Engineer: The target is a helix-turn-helix domain-containing protein from Gammaproteobacteria, possibly just one domain of it: MTESNLFELVQLIKSAAGDPSAMTDAIWEAGYRQPERTAEEAAQITIDTFLCCNSFDMPTEFWPRNYDSVLQNELMKAVGGEDGELLGADLKTIASNVINAGFSKEATNG

The starting binder is an antibody Fv, with heavy (HC) and light (LC) chains each numbered sequentially: VH: EVQLVESGGGLVQPGGSLRLSCAASGFFSDNYLIHWVRQAPGKGLEWVASIYLGNGATYYADSVKGRFTISADTSKNTAYLQMNSLRAEDTAVYYCARSYVFPSYRGYFDYWGQGTLVTVSS VL: DIQMTQSPSSLSASVGDRVTITCRASQSIKNFLAWYQQKPGKAPKLLIYSASKLYSGVPSRFSGSRSGTDFTLTISSLQPEDFATYYCQQSNFGSSLKTTFGQGTKVEIK

Predicted structure:
């Protein structure tokens, strides 16, 4: 990842007015993604997401319908934290968390 | 920025029909629901209907079921509330609001429109 | 259907007072409860989500707590801009996705 990614993320988050849902959408629509996972890794994160949905008694029609929705949930956690503890953090801290969670626009950092 | 703007309110006679619009901007994800919540003059908030933008599923309060229909046009980023067989007790300010569906953030309405007044009177 | 019983229906308080508002659910809703503030002629604003999480931009004098099916909104030191009506909302829809609001609590100048 590059310093240009950090700067762009800060600008995206700034325009989203500090709203975690809006931040997630802005970052996702700008093309930020995590590195491709092995099949086993992808299965595990999907299982973990469904376990979370079940623990919240989420109606099954709201469970992630595709892998992109699973990854958007991971981005939401990076932006707001698992319990929302990052709501109100400064923009650079949030952007750094997104980068540290592995989100970038570059295909491979091999 | 996230914005919701209602329109279509007005004066209508009992038994009449009215269609409200909720124009949304700043979000386009399948991960949201749009809600209608009404407030009769001097009264509290009453949830009316919801639509899940991801699959189009709809949900209604018992007080409006069969008379009101919620719908959405994702190409226009707009939700609608078709209100038929209107009664005096439907008189209220109608708000649209959104909620996020992912497990950590569900069921709360983080953005609301300004409201549009519907008056049902002869 | 889940009923939300909010109390008191109104209260009078002075600037600087500690104010508590209670909401009771007719059955378990876990931590899926939200609190809203509404001023005359305005739309409600979200204050607290998930029973105790402070929404972005909301002053830290607001807090929420849960004990079983009893939920409390606390304003630690009432400010002039806090005179408003407050609503709780159960957000645990279950499979029917029905949500309900409490009757409201009006906080007035003493």
């Amino acid at each position: 990842m590059t310093e240009s990614n950090l700067f762009e993320l800060v600008q995206l988050i700034k325009s989203a007015a500090g709203d975690p849902s809006a931040m997630t959408d802005a970052i996702w629509e700008a093309g930020y993604r995590q590195p491709e996972r092995t099949a086993e890794e992808a299965a595990q994160i999907t299982i973990d997401t469904f376990l979370c949905c079940n623990s919240f008694d989420m109606p099954t029609e709201f469970w992630p319908r595709n892998y992109d929705s699973v990854l958007q949930n991971e981005l939401m956690k990076a932006v707001g934290g698992e319990d929302g503890e990052l709501l109100g953090a400064d923009l650079k801290t949030i952007a750094s968390n997104v980068i540290n969670a592995g989100f970038s626009k570059e295909a491979t950092n091999g | 920025e996230v914005q919701l703007v209602e329109s279509g309110g007005g004066l209508v006679q009992p038994g009449g029909s009215l269609r409200l619009s909720c124009a949304a901007s700043g979000f386009f994800s399948d991960n949201y629901l749009i809600h209608w919540v009404r407030q009769a003059p001097g009264k509290g908030l009453e949830w009316v209907a919801s639509i899940y933008l991801g699959n189009g599923a709809t949900y209604y309060a018992d007080s409006v079921k069969g008379r009101f229909t919620i719908s959405a046009d994702t190409s226009k980023n707009t939700a609608y509330l078709q209100m038929n067989s209107l009664r005096a007790e439907d008189t209220a300010v109608y708000y649209c609001a959104r909620s996020y569906v992912f497990p950590s953030y569900r069921g709360y309405f983080d953005y609301w429109g300004q409201g549009t007044l519907v008056t049902v009177s002869s | 259907d889940i009923q939300m019983t909010q109390s008191p229906s109104s209260l009078s308080a002075s600037v600087g007072d500690r104010v508590t508002i209670t909401c009771r659910a007719s059955q378990s809703i876990k931590n899926f409860l939200a609190w809203y503030q509404q001023k005359p002629g305005k739309a409600p604003k979200l204050l607290i989500y998930s029973a105790s999480k402070l929404y972005s931009g909301v002053p830290s004098r607001f807090s929420g707590s849960r004990s079983g099916t009893d939920f409390t909104l606390t304003i630690s030191s009432l400010q002039p801009e806090d005179f408003a009506t407050y609503y709780c909302q159960q957000s645990n829809f279950g499979s029917s996705l029905k949500t309900t609001f409490g009757q409201g609590t009006k906080v007035e100048i003493k």

What is the site like?

Analyst: It is largely helical, with hydrophobic residues such as Phe56, Phe62 and Met76, polar Gln72 and Asn73, and loops bearing acidic Asp19, Asp57 and Asp83. All structures and binding effects here come from computation, not measurement.

Engineer: The opening round is HC Y52A. This CDR-H2 tyrosine rests against target Glu61 and Phe62. What happens?

Analyst: The variant ranks lower than the start and has no reliable pose. Alanine probably cannot cover the surface that the ring does.

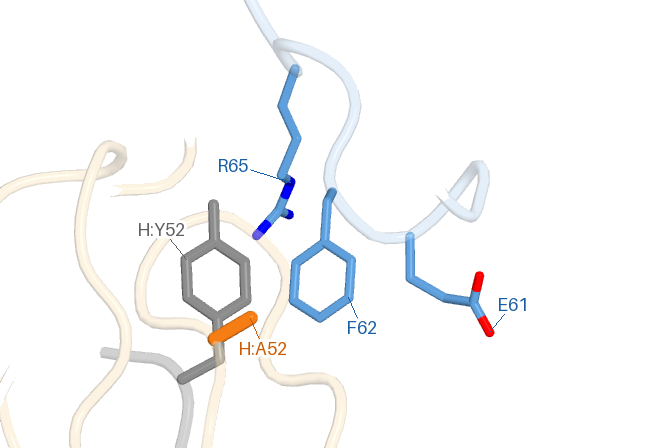
HC Y52A near target Glu61, Phe62 and Arg65, with the old side chain gray, the new one orange and target residues blue. Dashes in these pictures mark polar contacts in a single prediction; a bond that most other predictions lack is treated as absent in the text.

Engineer: And HC S29A, in CDR-H1? The serine only grazes target Asp25 and Gln72.

Analyst: It is predicted to diminish binding, and the pose is uncertain. The hydroxyl may matter near these polar residues, but such faint contacts explain little.

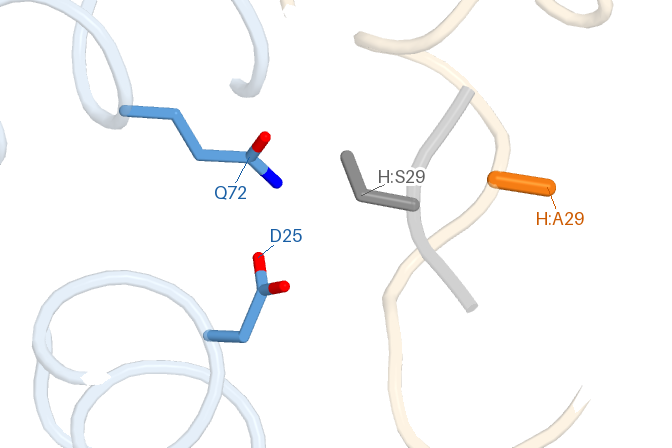
HC S29A near target Asp25 and Gln72.

Engineer: HC Arg106, in CDR-H3, hydrogen-bonds to the backbone of target Phe56 and Asp57 and touches Met58. What about R106L?

Analyst: It is predicted to be neutral, so the start remains the running best. Leucine gives up the hydrogen bonds but lies against target Met58 and Phe62, while HC Tyr32 loses packing with target Asp25. Hydrophobic contact may offset the losses.

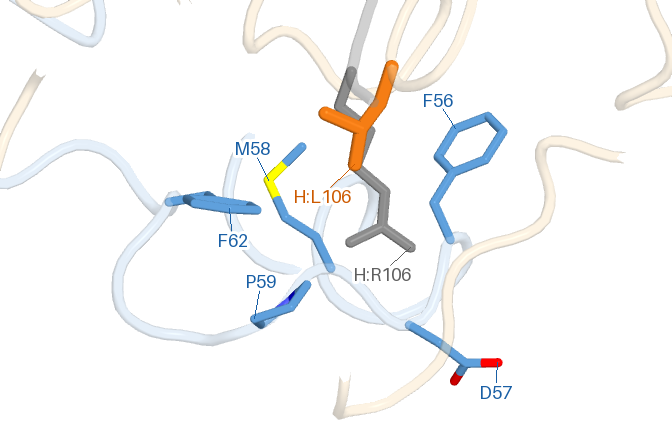
HC R106L with target Phe56, Asp57, Met58 and Phe62.

Engineer: Next is HC P103F+Y111H, both in CDR-H3. The proline touches target Cys52, Cys53, Phe56 and Met58; the tyrosine hydrogen-bonds to target Asp19.

Analyst: The pair ranks higher and becomes the running best. HC Phe103 meets target Cys52, Phe56, Asn73 and Lys77, and HC His111 keeps the Asp19 bond. HC Arg98 gains a hydrogen bond to target Ser21 and HC Phe102 reaches target Met58 and Pro64, though HC Tyr59 loses its bond to target Glu61. A larger ring plausibly fills this mostly hydrophobic patch better, but neither change can be credited alone.

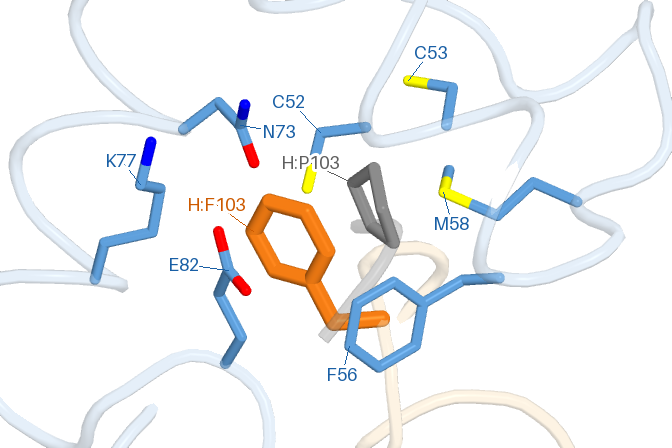
HC P103F with target Cys52, Cys53, Phe56, Met58, Asn73 and Lys77.

Engineer: On that background, what does HC R106K do? The arginine still bonds to the backbone of target Phe56 and Asp57, and contacts Met58 and Pro59.

Analyst: It is predicted to be strongly deleterious, with no dependable pose. Charge alone seems insufficient. Lysine may reproduce neither arginine's hydrogen bonding nor leucine's packing, although leucine's result comes from a different background.

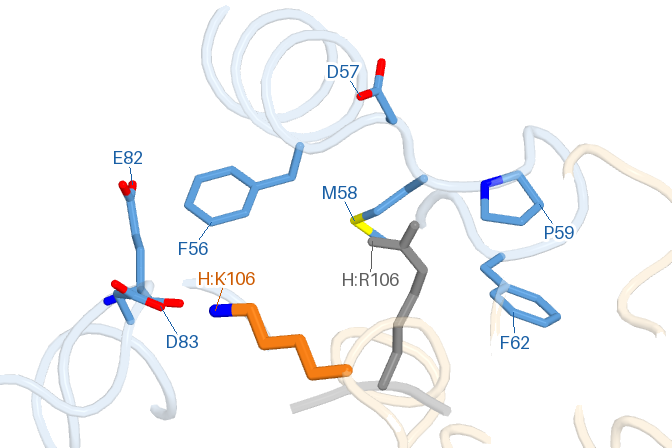
HC R106K laid onto the earlier design's pose, near target Phe56, Asp57, Met58 and Pro59.

Engineer: What of HC S29F+G54E? The serine brushes target Gln72, and the CDR-H2 glycine brushes target Arg65.

Analyst: That ranks far lower, and the binder cannot be placed with confidence. Losing the serine may hurt again, or the loop may need glycine's flexibility; the effects cannot be separated.

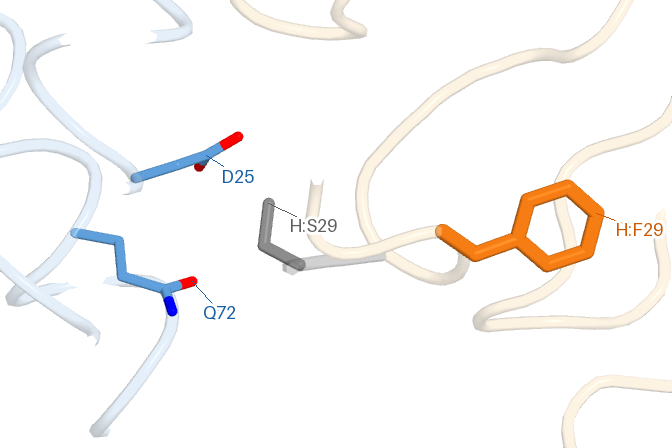
HC S29F laid onto the earlier design's pose, near target Asp25 and Gln72.

Engineer: HC Ser104, in CDR-H3, hydrogen-bonds to the target Glu82 backbone and to Asp83, which it also sits against. How does S104L fare?

Analyst: It is predicted to diminish binding sharply, leaving no trustworthy pose. Leucine removes the hydroxyl and adds nonpolar bulk beside an acidic loop, probably a poor match.

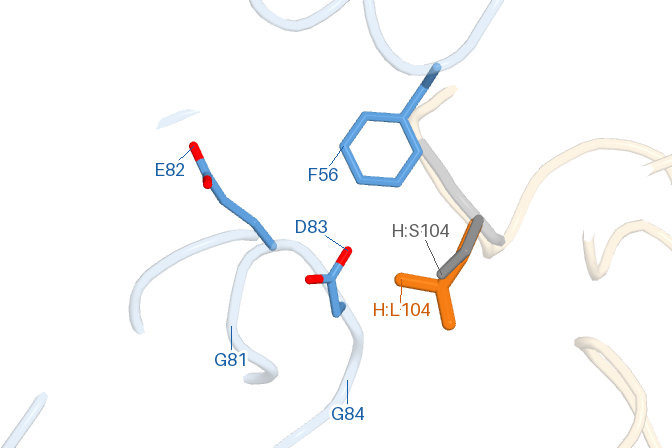
HC S104L beside target Glu82 and Asp83.

Engineer: Now HC N31V, in CDR-H1. The asparagine hydrogen-bonds to target Gln72.

Analyst: This is predicted to boost binding, and it joins the running best. Valine nestles against target Ser69 and Gln72, while HC Ser29 takes over the Gln72 hydrogen bond. HC Val2 reaches target Asp25 and HC Asn55 bonds to the target Glu61 backbone, though HC Arg106 loses its backbone bonds. The likely benefit is added packing while Gln72 keeps a polar partner.

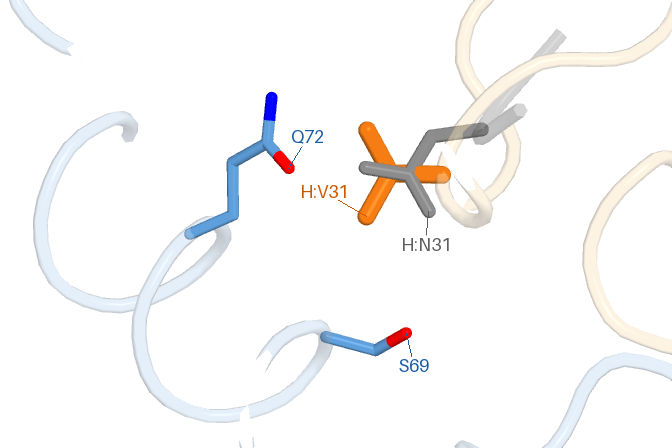
HC N31V with target Ser69 and Gln72.

Engineer: HC Tyr105, in CDR-H3, lies against target Pro20, Met76, Gly80, Asp83 and Gly84, bonding to the backbone of Gly80, Gly81 and Gly84. What does Y105W give?

Analyst: A design that ranks far lower. Tryptophan retains most of the packing, but of those hydrogen bonds only the one to Gly81 survives. LC Tyr55 and Ser56 also lose contact with target Asp19. Tyrosine's shape and hydroxyl seem better suited to this exposed backbone.

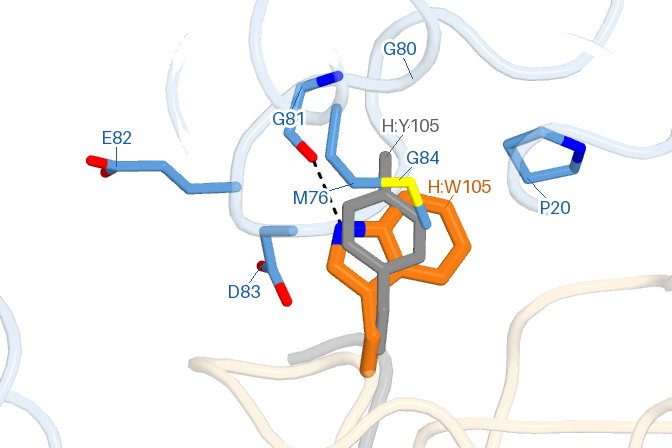
HC Y105W with target Pro20, Met76, Gly80, Gly81, Asp83 and Gly84.

Engineer: And HC F27N+Y105W? Tyr105 starts with those same contacts, and Phe27, in CDR-H1, skims target Asp25 and Glu29.

Analyst: The combination is predicted to be deleterious, so the running best stands. HC Asn27 makes no lasting contact. The tryptophan touches target Pro20, Met76, Gly84 and Leu87 without any backbone hydrogen bonds, again a plausible cost. The contacts do not explain why the drop is smaller than with Y105W alone.

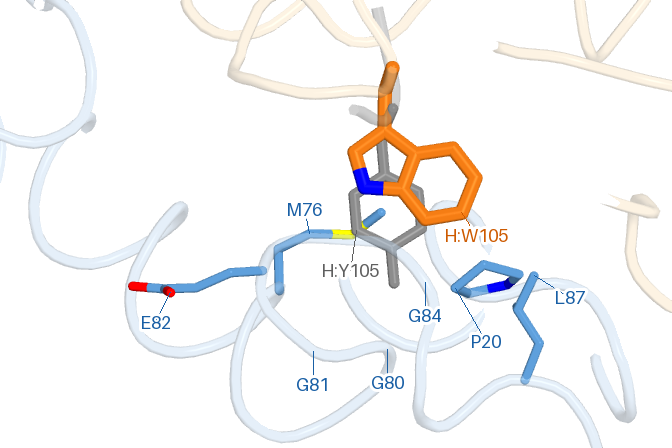
HC Y105W, in the paired variant, with target Pro20, Met76, Gly84 and Leu87.

Engineer: HC Asp110, in CDR-H3, hydrogen-bonds to target Ser21 and sits near the like-charged target Asp19. What about D110E?

Analyst: It ranks about level and is not carried forward. Glutamate preserves both the bond and the charge proximity, which probably explains the similar result.

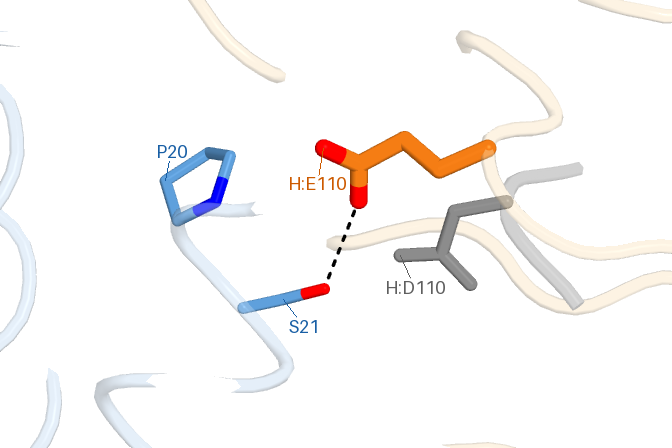
HC D110E near target Pro20 and Ser21.

Engineer: Then HC Y100I, also in CDR-H3. The tyrosine hydrogen-bonds to target Asn73 and leans on Met76.

Analyst: It is predicted to diminish binding greatly, and no convincing pose emerges. Isoleucine is hydrophobic, but presumably lacks the reach and hydroxyl to serve both partners.

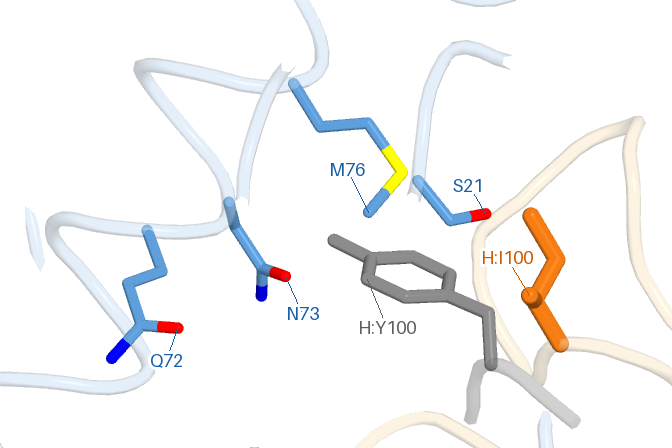
HC Y100I near target Asn73 and Met76.

Engineer: What about LC N92Y, in CDR-L3? The asparagine has no consistent contact with the target.

Analyst: It is predicted to be strongly beneficial and becomes the running best. Tyrosine both hydrogen-bonds to target Asp57 and lies against it, apparently spanning a gap that asparagine cannot. HC Tyr52 also gains a bond to the target Trp63 backbone and HC Phe27 meets target Glu29, while LC Lys53 loses its bond to the target Asp83 backbone.

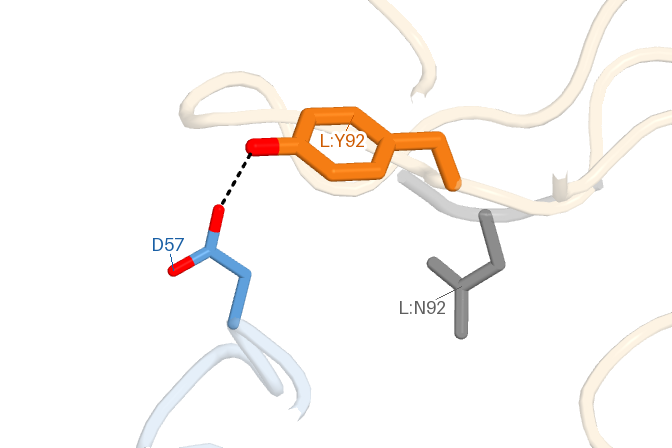
LC N92Y with target Asp57, the old binder laid onto the new pose.

Engineer: HC Val101, in CDR-H3, touches target Phe62. How does V101L do?

Analyst: It is predicted to be neutral and is not kept. Leucine holds Phe62 and adds target Met58, but nearby contacts reshuffle: HC Phe102, for example, gains target Cys53 and loses Ser69. Gains and losses seem to cancel.

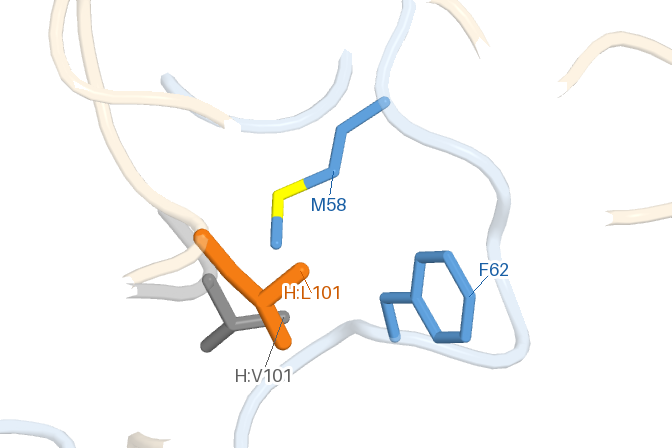
HC V101L with target Met58 and Phe62.

Engineer: Which design comes out best overall?

Analyst: The one carrying HC N31V+P103F+Y111H and LC N92Y, which ranks far higher than the start and has a confidently predicted interface: VH: EVQLVESGGGLVQPGGSLRLSCAASGFFSDVYLIHWVRQAPGKGLEWVASIYLGNGATYYADSVKGRFTISADTSKNTAYLQMNSLRAEDTAVYYCARSYVFFSYRGYFDHWGQGTLVTVSS VL: DIQMTQSPSSLSASVGDRVTITCRASQSIKNFLAWYQQKPGKAPKLLIYSASKLYSGVPSRFSGSRSGTDFTLTISSLQPEDFATYYCQQSYFGSSLKTTFGQGTKVEIK

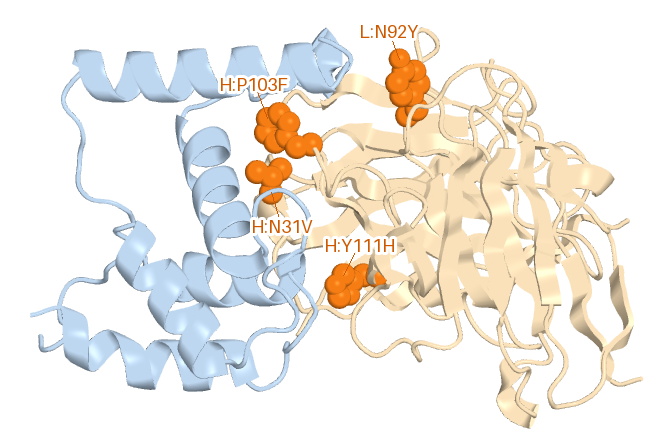
The whole final complex, target pale blue and binder pale orange, with side chains that differ from the start as orange spheres.

Engineer: So what does this target want from a binder?

Analyst: The predictions favor an aromatic-rich CDR-H3 with well-placed hydroxyls: HC Tyr100 at target Asn73 and Met76, HC Tyr105 along the backbone around target Gly80 to Gly84, and small HC Ser104 beside the acidic loop. HC Phe103 occupies the patch around target Cys52 and Phe56, though its support is shared with HC His111. Around this core, they favor HC Tyr52 over target Glu61 and Phe62, HC Val31 and Ser29 at target Gln72, and LC Tyr92 at target Asp57.

There appears to be latitude for leucine at HC 101, glutamate at HC 110 and, in the starting background, leucine at HC 106. The predictions argue against alanine at HC 29 or 52, isoleucine at HC 100, leucine at HC 104, tryptophan at HC 105 and lysine at HC 106. They tend to favor added packing where the target's polar groups keep their hydrogen-bond partners.